The target is a WcaF family extracellular polysaccharide biosynthesis acetyltransferase from Cyanophyceae, possibly a single domain of it.

Target sequence: MRLDQYSLGSYTPGAPYWKQMLWYFVGSPLVQSYYLPFSGPKVWLLRRFGAQIGQGVRIKPGVRVKFPWRLTIGDYVWIGENAWLDNLAEITIESHVCISQDVYLCTGNHDWNHPSFALRTASIYIQQGSWLAARSVVGPGVTICLKLKQI

Starting antibody Fv, numbered sequentially along each chain: VH: EVQLVESGGGLIQPGGSLRLSCSASEFTISSYGMTWVRQAPGKGLEWVSIIYSDGFTDYADSVKGRFSISRDDSRNTLYLQMNSLRAEDTAVYYCARVYQGRGRSLAQSALDIWGQGTMVTVSS VL: QSALTQPPSASGSPGQSVTISCTGTRSDIVKLLFVSWYQQHPGKAPKLIISETSKRPSGVPARFSGSKSGNRASLTVSGLQTEDEADYYCSSYAVVRRVYVFGTGTKVTVL

The two are predicted to dock like this:
Amino acid sequence: MRLDQYSLGSYTPGAPYWKQMLWYFVGSPLVQSYYLPFSGPKVWLLRRFGAQIGQGVRIKPGVRVKFPWRLTIGDYVWIGENAWLDNLAEITIESHVCISQDVYLCTGNHDWNHPSFALRTASIYIQQGSWLAARSVVGPGVTICLKLKQI
Amino acid sequence: EVQLVESGGGLIQPGGSLRLSCSASEFTISSYGMTWVRQAPGKGLEWVSIIYSDGFTDYADSVKGRFSISRDDSRNTLYLQMNSLRAEDTAVYYCARVYQGRGRSLAQSALDIWGQGTMVTVSS
Amino acid sequence: QSALTQPPSASGSPGQSVTISCTGTRSDIVKLLFVSWYQQHPGKAPKLIISETSKRPSGVPARFSGSKSGNRASLTVSGLQTEDEADYYCSSYAVVRRVYVFGTGTKVTVL
Repeated sequence: MRLDQYSLGSYTPGAPYWKQMLWYFVGSPLVQSYYLPFSGPKVWLLRRFGAQIGQGVRIKPGVRVKFPWRLTIGDYVWIGENAWLDNLAEITIESHVCISQDVYLCTGNHDWNHPSFALRTASIYIQQGSWLAARSVVGPGVTICLKLKQI
Repeated sequence: EVQLVESGGGLIQPGGSLRLSCSASEFTISSYGMTWVRQAPGKGLEWVSIIYSDGFTDYADSVKGRFSISRDDSRNTLYLQMNSLRAEDTAVYYCARVYQGRGRSLAQSALDIWGQGTMVTVSS
Repeated sequence: QSALTQPPSASGSPGQSVTISCTGTRSDIVKLLFVSWYQQHPGKAPKLIISETSKRPSGVPARFSGSKSGNRASLTVSGLQTEDEADYYCSSYAVVRRVYVFGTGTKVTVL
């Protein structure tokens, strides 16, 4: 590992720099805000920045989203307090998913075997009907199916 | 061999009802999502309905409230109950298995096994 | 109003390559995450030829390949053969609407 040789390789955030800055300094703080308890305005704001979000979505305070244009959320998804959707790559949360408090969805890692310590990303998919327990950590490229069985 | 066989198609008047059946061989339907897909004569494919492995269902807007998908696990058979039929429901109806793979999401799924189809004609 | 648009036809001579596009024209309905491709001969049921954008099921000839860039997926048939003359449909699961969406279909003709 040679940190003086660090590079992003071919990675791009997938949006113009002005949109990244507007999200970083304005959009993300508003979605995280504990002074905005209602999900409607937060969902609207995420959609304006390119997220695809279904109906009946609930977003608790403290929720962080890295890049809204790489976020897809189905219907009737609940996102608990301080959940961190670190979507350097796509995060897709299918319908009827519950994400409990302090869950970390991490789409990025580094190639520790390469001198450049290059960023490696892989998408995360949360299967319909899953329930992620509080403080769960999901790594890059993982598909989650943690359903409550009805049989 | 793994296969799906549809039956129950026929000619019906507008406003009538018809029940389609789809028998599965060599696999258990309750382990998969199962779908109905239709194709009007000379037209493309149109998804109709799904029953998920956990028993929940979803429908295309064009059939919501009129069609009902179900399965009988003891007979390993998928059903589509079609009520209040209209002329625009005239099509070949296929049943198809949703292959999702272990550890895969619905976004990664595909319809890997199809039946031969059964023709439903809605005409006066 | 189709969410996935394909060219209505494509053609090629035996041994040539044909590429069929599938474009998400209603990104508010379907985000093109993964695409499957189906081949349908006249009077027959569709057959899955590509899953997860680029994976070939067992028994599908290697001349079929799939790819995706952004909101556009492609199916390529290399070394076109007469039995490849069929209708081809792309498909995707639309997470937001919880529906499967099929493309408008492409008729491939072998000249």

Every structure and outcome here is a computed prediction, and none comes from a laboratory measurement.

## Design 1: heavy 100 and light 30

Is heavy Gln100Gly/light Val30Ala an upgrade on the starting antibody, our first baseline?

No, it is a predicted downgrade. In the baseline, heavy Gln100 in CDR-H3 only grazes target Gln127, and light Val30 in CDR-L1 only grazes target Gln52. With both side chains cut back, the antibody has no reliable modelled placement. Such faint contacts hardly explain the decline. The residues may help shape their loops, but their effects cannot be separated.

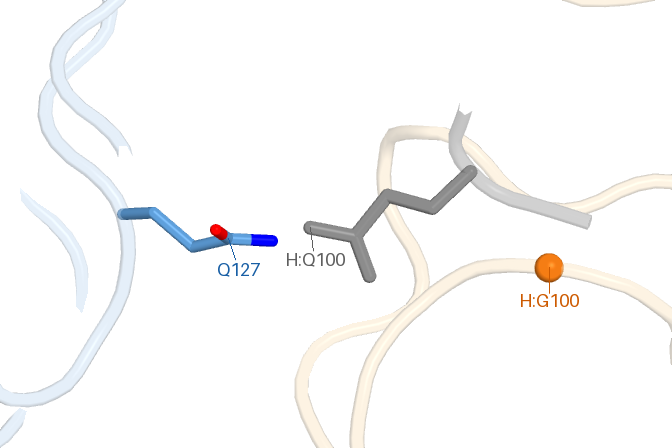
Heavy Gln100Gly beside target Gln127, with the old side chain in gray, the new one in orange and target residues in blue. Throughout, dashed lines are the polar contacts of just the one model drawn; the text counts only contacts that most of the models share.

## Design 2: light 31

Does light Lys31Gly cost us anything in predicted binding?

Yes, a great deal. This CDR-L1 lysine rests against target Gln52, hydrogen bonds to target Thr72 and the backbone of target Trp69, and forms a salt bridge with target Glu90. A long side chain tipped with a positive charge suits that cluster of oxygen atoms. Glycine offers neither reach nor charge, and no convincing complex emerges, suggesting that the lysine is an anchor.

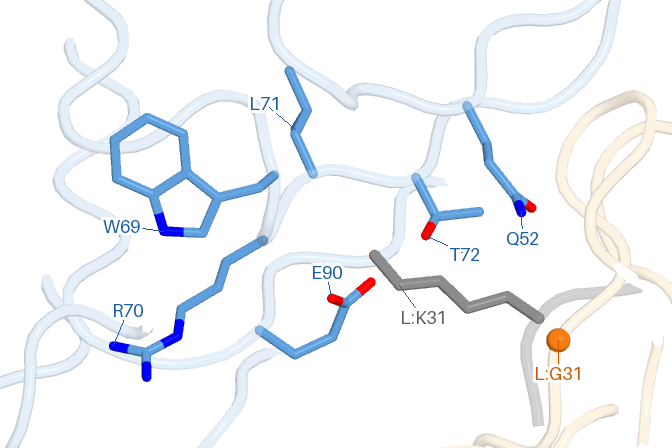
Light Lys31Gly laid onto the baseline pose, with target Gln52, Trp69, Thr72 and Glu90.

## Design 3: heavy 56

Should we worry that heavy Phe56Arg might harm predicted binding?

Yes, binding is expected to worsen. Heavy Phe56, in CDR-H2, has no consistent contact with the target, and the arginine version cannot be placed with confidence. The substitution trades an aromatic ring for a flexible, charged side chain, but the contacts do not reveal why that hurts here.

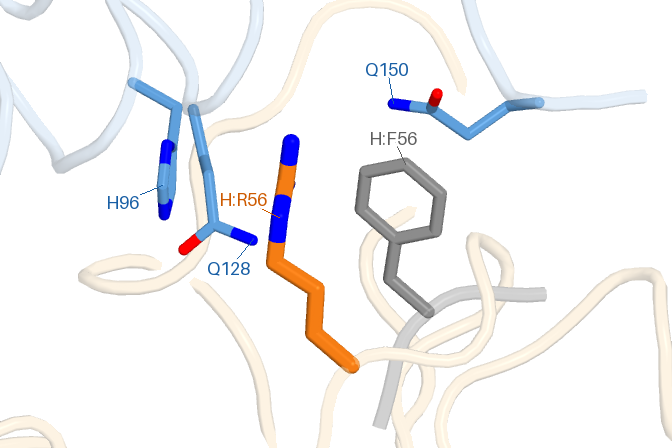
Heavy Phe56Arg with target His96, Gln128 and Gln150.

## Design 4: heavy 104 and 106

Is heavy Arg104Tyr/Leu106Pro an upgrade?

No, it is a large predicted downgrade. Within CDR-H3, Arg104 merely brushes target Gln127 and Thr143. Heavy Leu106 does more, lying against target Glu94 and Gln128 and making a backbone hydrogen bond to that glutamate. After the substitutions, the pose is uncertain. Proline lacks a backbone NH and restricts loop shape, so it could disrupt this bond, although the tyrosine may also contribute.

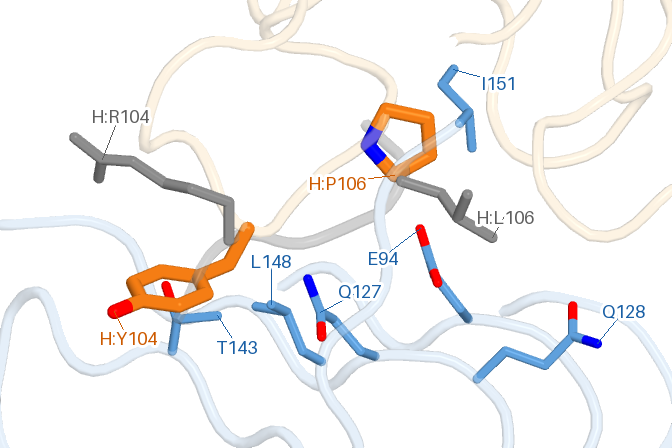
Heavy Arg104Tyr/Leu106Pro with target Glu94, Gln127, Gln128 and Thr143.

## Design 5: light 33

Does light Leu33Arg carry a cost in predicted binding?

Yes, some binding is expected to be lost. Light Leu33, in CDR-L1, nestles against target Glu90 and Thr92. Arginine could in principle pair with the glutamate, yet no dependable pose results. The leucine's compact fit may matter more than an added charge, especially as light Lys31 already pairs with that glutamate.

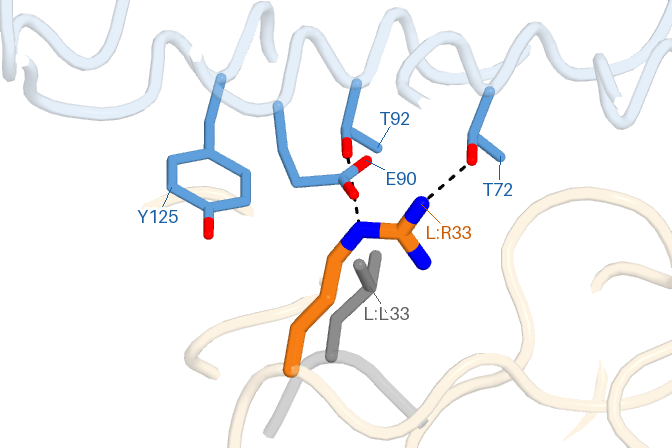
Light Leu33Arg with target Thr72, Glu90, Thr92 and Tyr125.

## Design 6: light 34

Is there reason to fear that light Phe34Gln will damage predicted binding?

No, it is expected to enhance binding greatly. Light Phe34, in CDR-L1, presses against target Tyr125, whereas the glutamine makes only glancing contact. The gains appear in CDR-H3, where heavy Ala107 now sits against target Tyr125 and heavy Ser105 hydrogen bonds to target Glu94. Replacing the bulky ring with a flexible, polar side chain plausibly lets that loop settle closer. This design becomes the baseline.

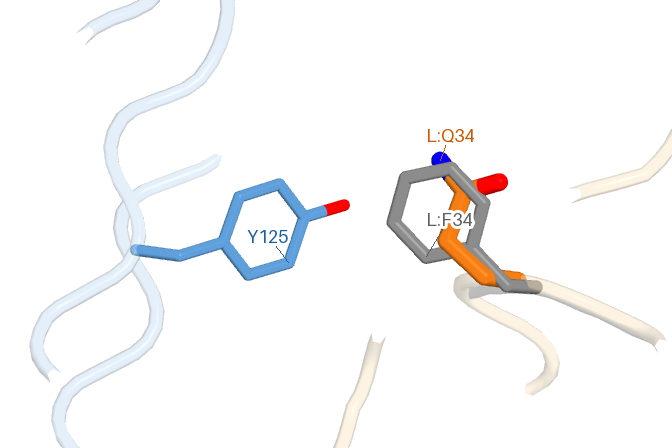
Light Phe34Gln beside target Tyr125.

## Design 7: heavy 56 and 106

Is heavy Phe56Arg/Leu106Asn an upgrade?

Yes, it is a predicted upgrade. Heavy Arg56 leans on target His96, where the phenylalanine had no stable partner. Heavy Asn106 gives up the leucine's packing with target Gln128, but keeps the packing and backbone hydrogen bond with target Glu94 and adds a side-chain hydrogen bond to it. An amide is a natural donor for a carboxylate.

Heavy Phe56Arg alone fared worse in Design 3, but on a different baseline, so neither substitution can take sole credit. Both join light Gln34 in the new baseline.

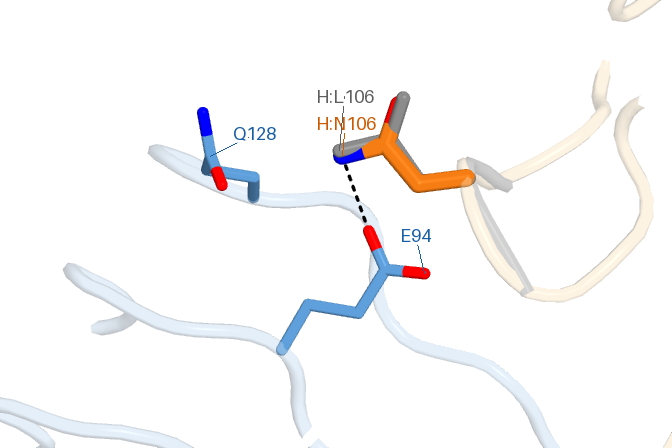
Heavy Leu106Asn with target Glu94 and Gln128.

## Design 8: light 32

Do we give up any predicted binding with light Leu32Gly?

Yes, binding is modelled as weaker. Light Leu32, in CDR-L1, has no lasting target contact, while the glycine makes a backbone hydrogen bond to target Tyr125. However, neighboring light Lys31 loses its packing with target Gln52, its hydrogen bond to target Thr72 and its salt bridge with target Glu90. Glycine's flexibility probably lets the loop rearrange, sacrificing more than it gains. The baseline remains Design 7.

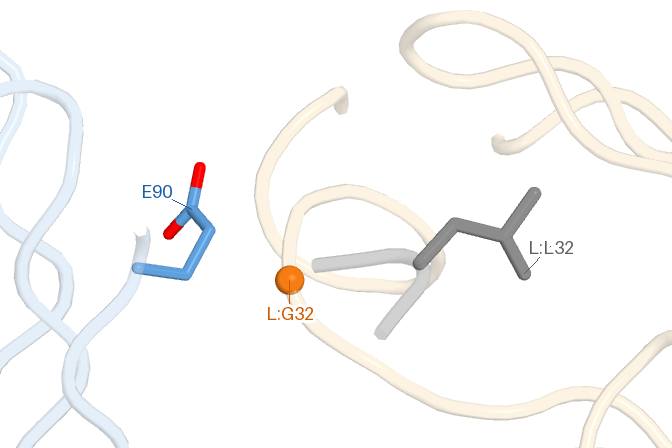
Light Leu32Gly near target Glu90, with the baseline antibody laid onto the new pose.

## Design 9: light 31

Should light Lys31Gly worry us on the current baseline?

Yes, binding is predicted to worsen sharply. The lysine still ties CDR-L1 to target Gln52, Trp69, Thr72 and Glu90, and with glycine there is again no trustworthy pose. The gains around CDR-H3 apparently cannot replace this anchor.

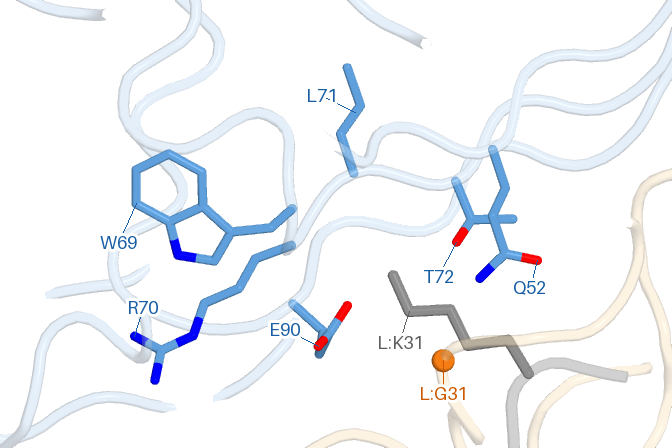
Light Lys31Gly with target Gln52, Trp69, Thr72 and Glu90.

## Design 10: heavy 54

Is heavy Asp54Tyr an upgrade?

No, it is predicted to be a major downgrade. Heavy Asp54, in CDR-H2, only skims target Gln128, while the tyrosine lies against target Leu146. A ring meeting a leucine is ordinarily favorable, so the contacts do not explain the drop. The small, acidic side chain may support the loop in a way that tyrosine cannot.

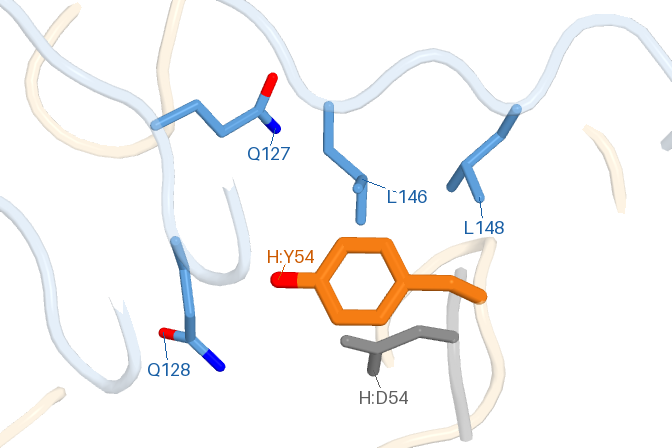
Heavy Asp54Tyr with target Gln127, Gln128, Leu146 and Leu148.

## Design 11: light 93

Does light Tyr93Phe cost any predicted binding?

Yes, a loss is expected. Light Tyr93, in CDR-L3, lightly touches target Glu94 and Gln128, while phenylalanine keeps no regular contact. The two differ only by a hydroxyl group, which may suit these polar neighbors, although no hydrogen bond from it to the target is modelled.

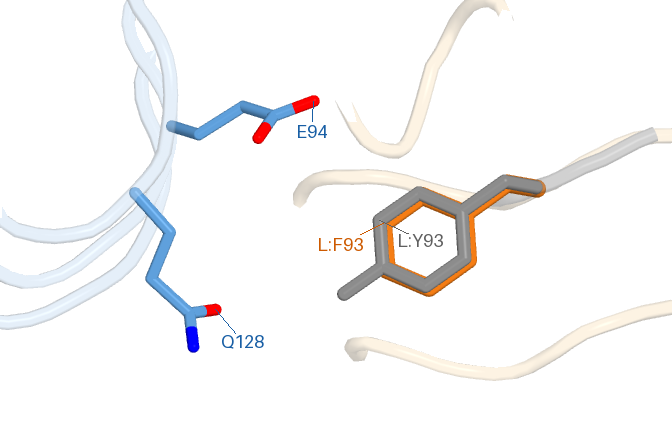
Light Tyr93Phe with target Glu94 and Gln128.

## Design 12: light 33

Need we worry about what light Leu33Tyr does to predicted binding?

Yes, binding is expected to suffer badly. The leucine fits against target Glu90 and Thr92, and tyrosine leaves the antibody without a credible placement. Arginine also did worse here, in Design 5. Both replacements are larger and more polar than leucine, suggesting that this spot prefers a modest, nonpolar side chain.

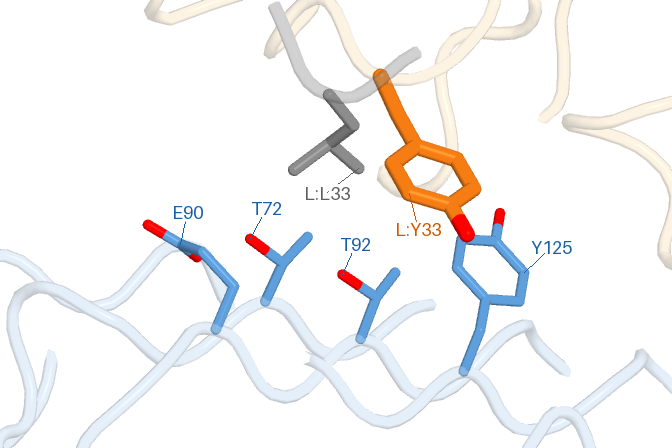
Light Leu33Tyr with target Thr72, Glu90, Thr92 and Tyr125.

## Design 13: heavy 103 and light 31

Is heavy Gly103Asn/light Lys31Gly an upgrade?

No, the prediction is a steep downgrade. Heavy Gly103, in CDR-H3, only just reaches target Thr143 and Cys145, while light Lys31 holds its network with target Gln52, Trp69, Thr72 and Glu90. The altered antibody finds no well-defined pose. Removing the lysine was enough for a large decline in Design 9, so we learn little about the asparagine except that it brings no rescue.

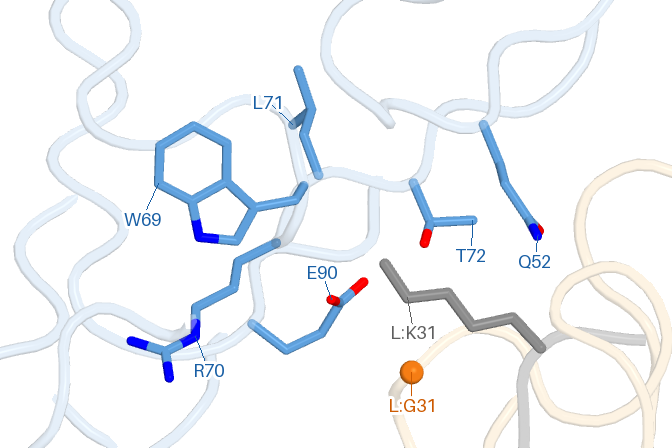
Light Lys31Gly laid onto the baseline pose, with target Gln52, Trp69, Thr72 and Glu90.

## Design 14: heavy 102 and 106

Does heavy Arg102Pro/Asn106Leu cost us anything in predicted binding?

Yes, the expected loss is large. Neither arginine nor proline at heavy 102 engages the target consistently. Leucine at heavy 106 keeps the backbone hydrogen bond and packing with target Glu94 and regains target Gln128, but the asparagine's side-chain hydrogen bond disappears. That fits a preference for a donor here, though proline could also distort CDR-H3, and the two effects cannot be told apart.

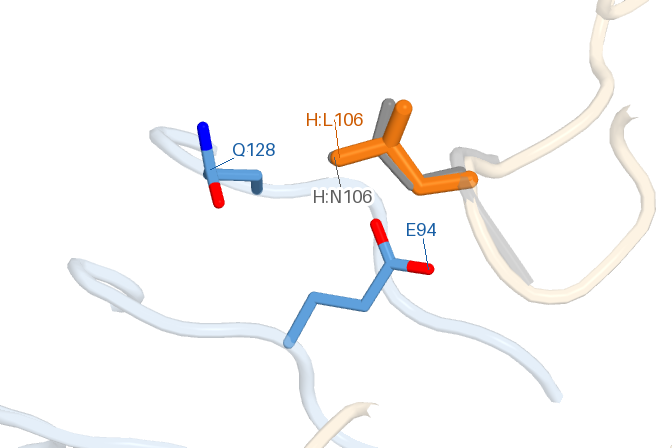
Heavy Asn106Leu with target Glu94 and Gln128.

## What this target wants

The best overall is Design 7, which carries heavy Phe56Arg/Leu106Asn and light Phe34Gln. Its predicted binding is far better than the starting antibody's, with moderate confidence in the modelled interface.

Final sequence: VH: EVQLVESGGGLIQPGGSLRLSCSASEFTISSYGMTWVRQAPGKGLEWVSIIYSDGRTDYADSVKGRFSISRDDSRNTLYLQMNSLRAEDTAVYYCARVYQGRGRSNAQSALDIWGQGTMVTVSS VL: QSALTQPPSASGSPGQSVTISCTGTRSDIVKLLQVSWYQQHPGKAPKLIISETSKRPSGVPARFSGSKSGNRASLTVSGLQTEDEADYYCSSYAVVRRVYVFGTGTKVTVL

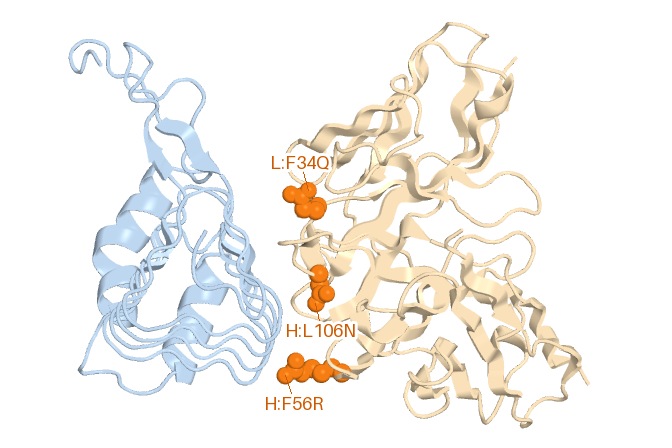
The whole final complex, with the target in pale blue, the antibody in pale orange and side chains that differ from the start as orange spheres.

In CDR-L1, the predictions favor a long, positive lysine at light 31 to engage target Gln52, Trp69, Thr72 and Glu90, and a compact leucine at light 33 against target Glu90 and Thr92. At light 34 they prefer polar glutamine to phenylalanine, and in the final model it hydrogen bonds to target Tyr125.

Around target Glu94, they favor hydrogen-bond donors, supplied by heavy Ser105, heavy Asn106 and the backbone of heavy Ala107. Heavy Ala107 and Gln108 also rest on target Tyr125, and the latter hydrogen bonds to target Thr143. Heavy Arg56 meets target His96, though its benefit appears only in combination.

Other contacts persist but were never varied. Light Val95 and Val96 provide small nonpolar surfaces against target Thr72, Thr92, Glu94, Gln52 and Ile53. Light Arg98 pairs with target Asp75, and light Ser27 makes a backbone hydrogen bond to target Gln52.

The predictions argue against glycine at light 31 or 32, arginine or tyrosine at light 33, phenylalanine at light 93 and tyrosine at heavy 54. Prolines at heavy 102 and 106 are also suspect, although each was tried only alongside another substitution.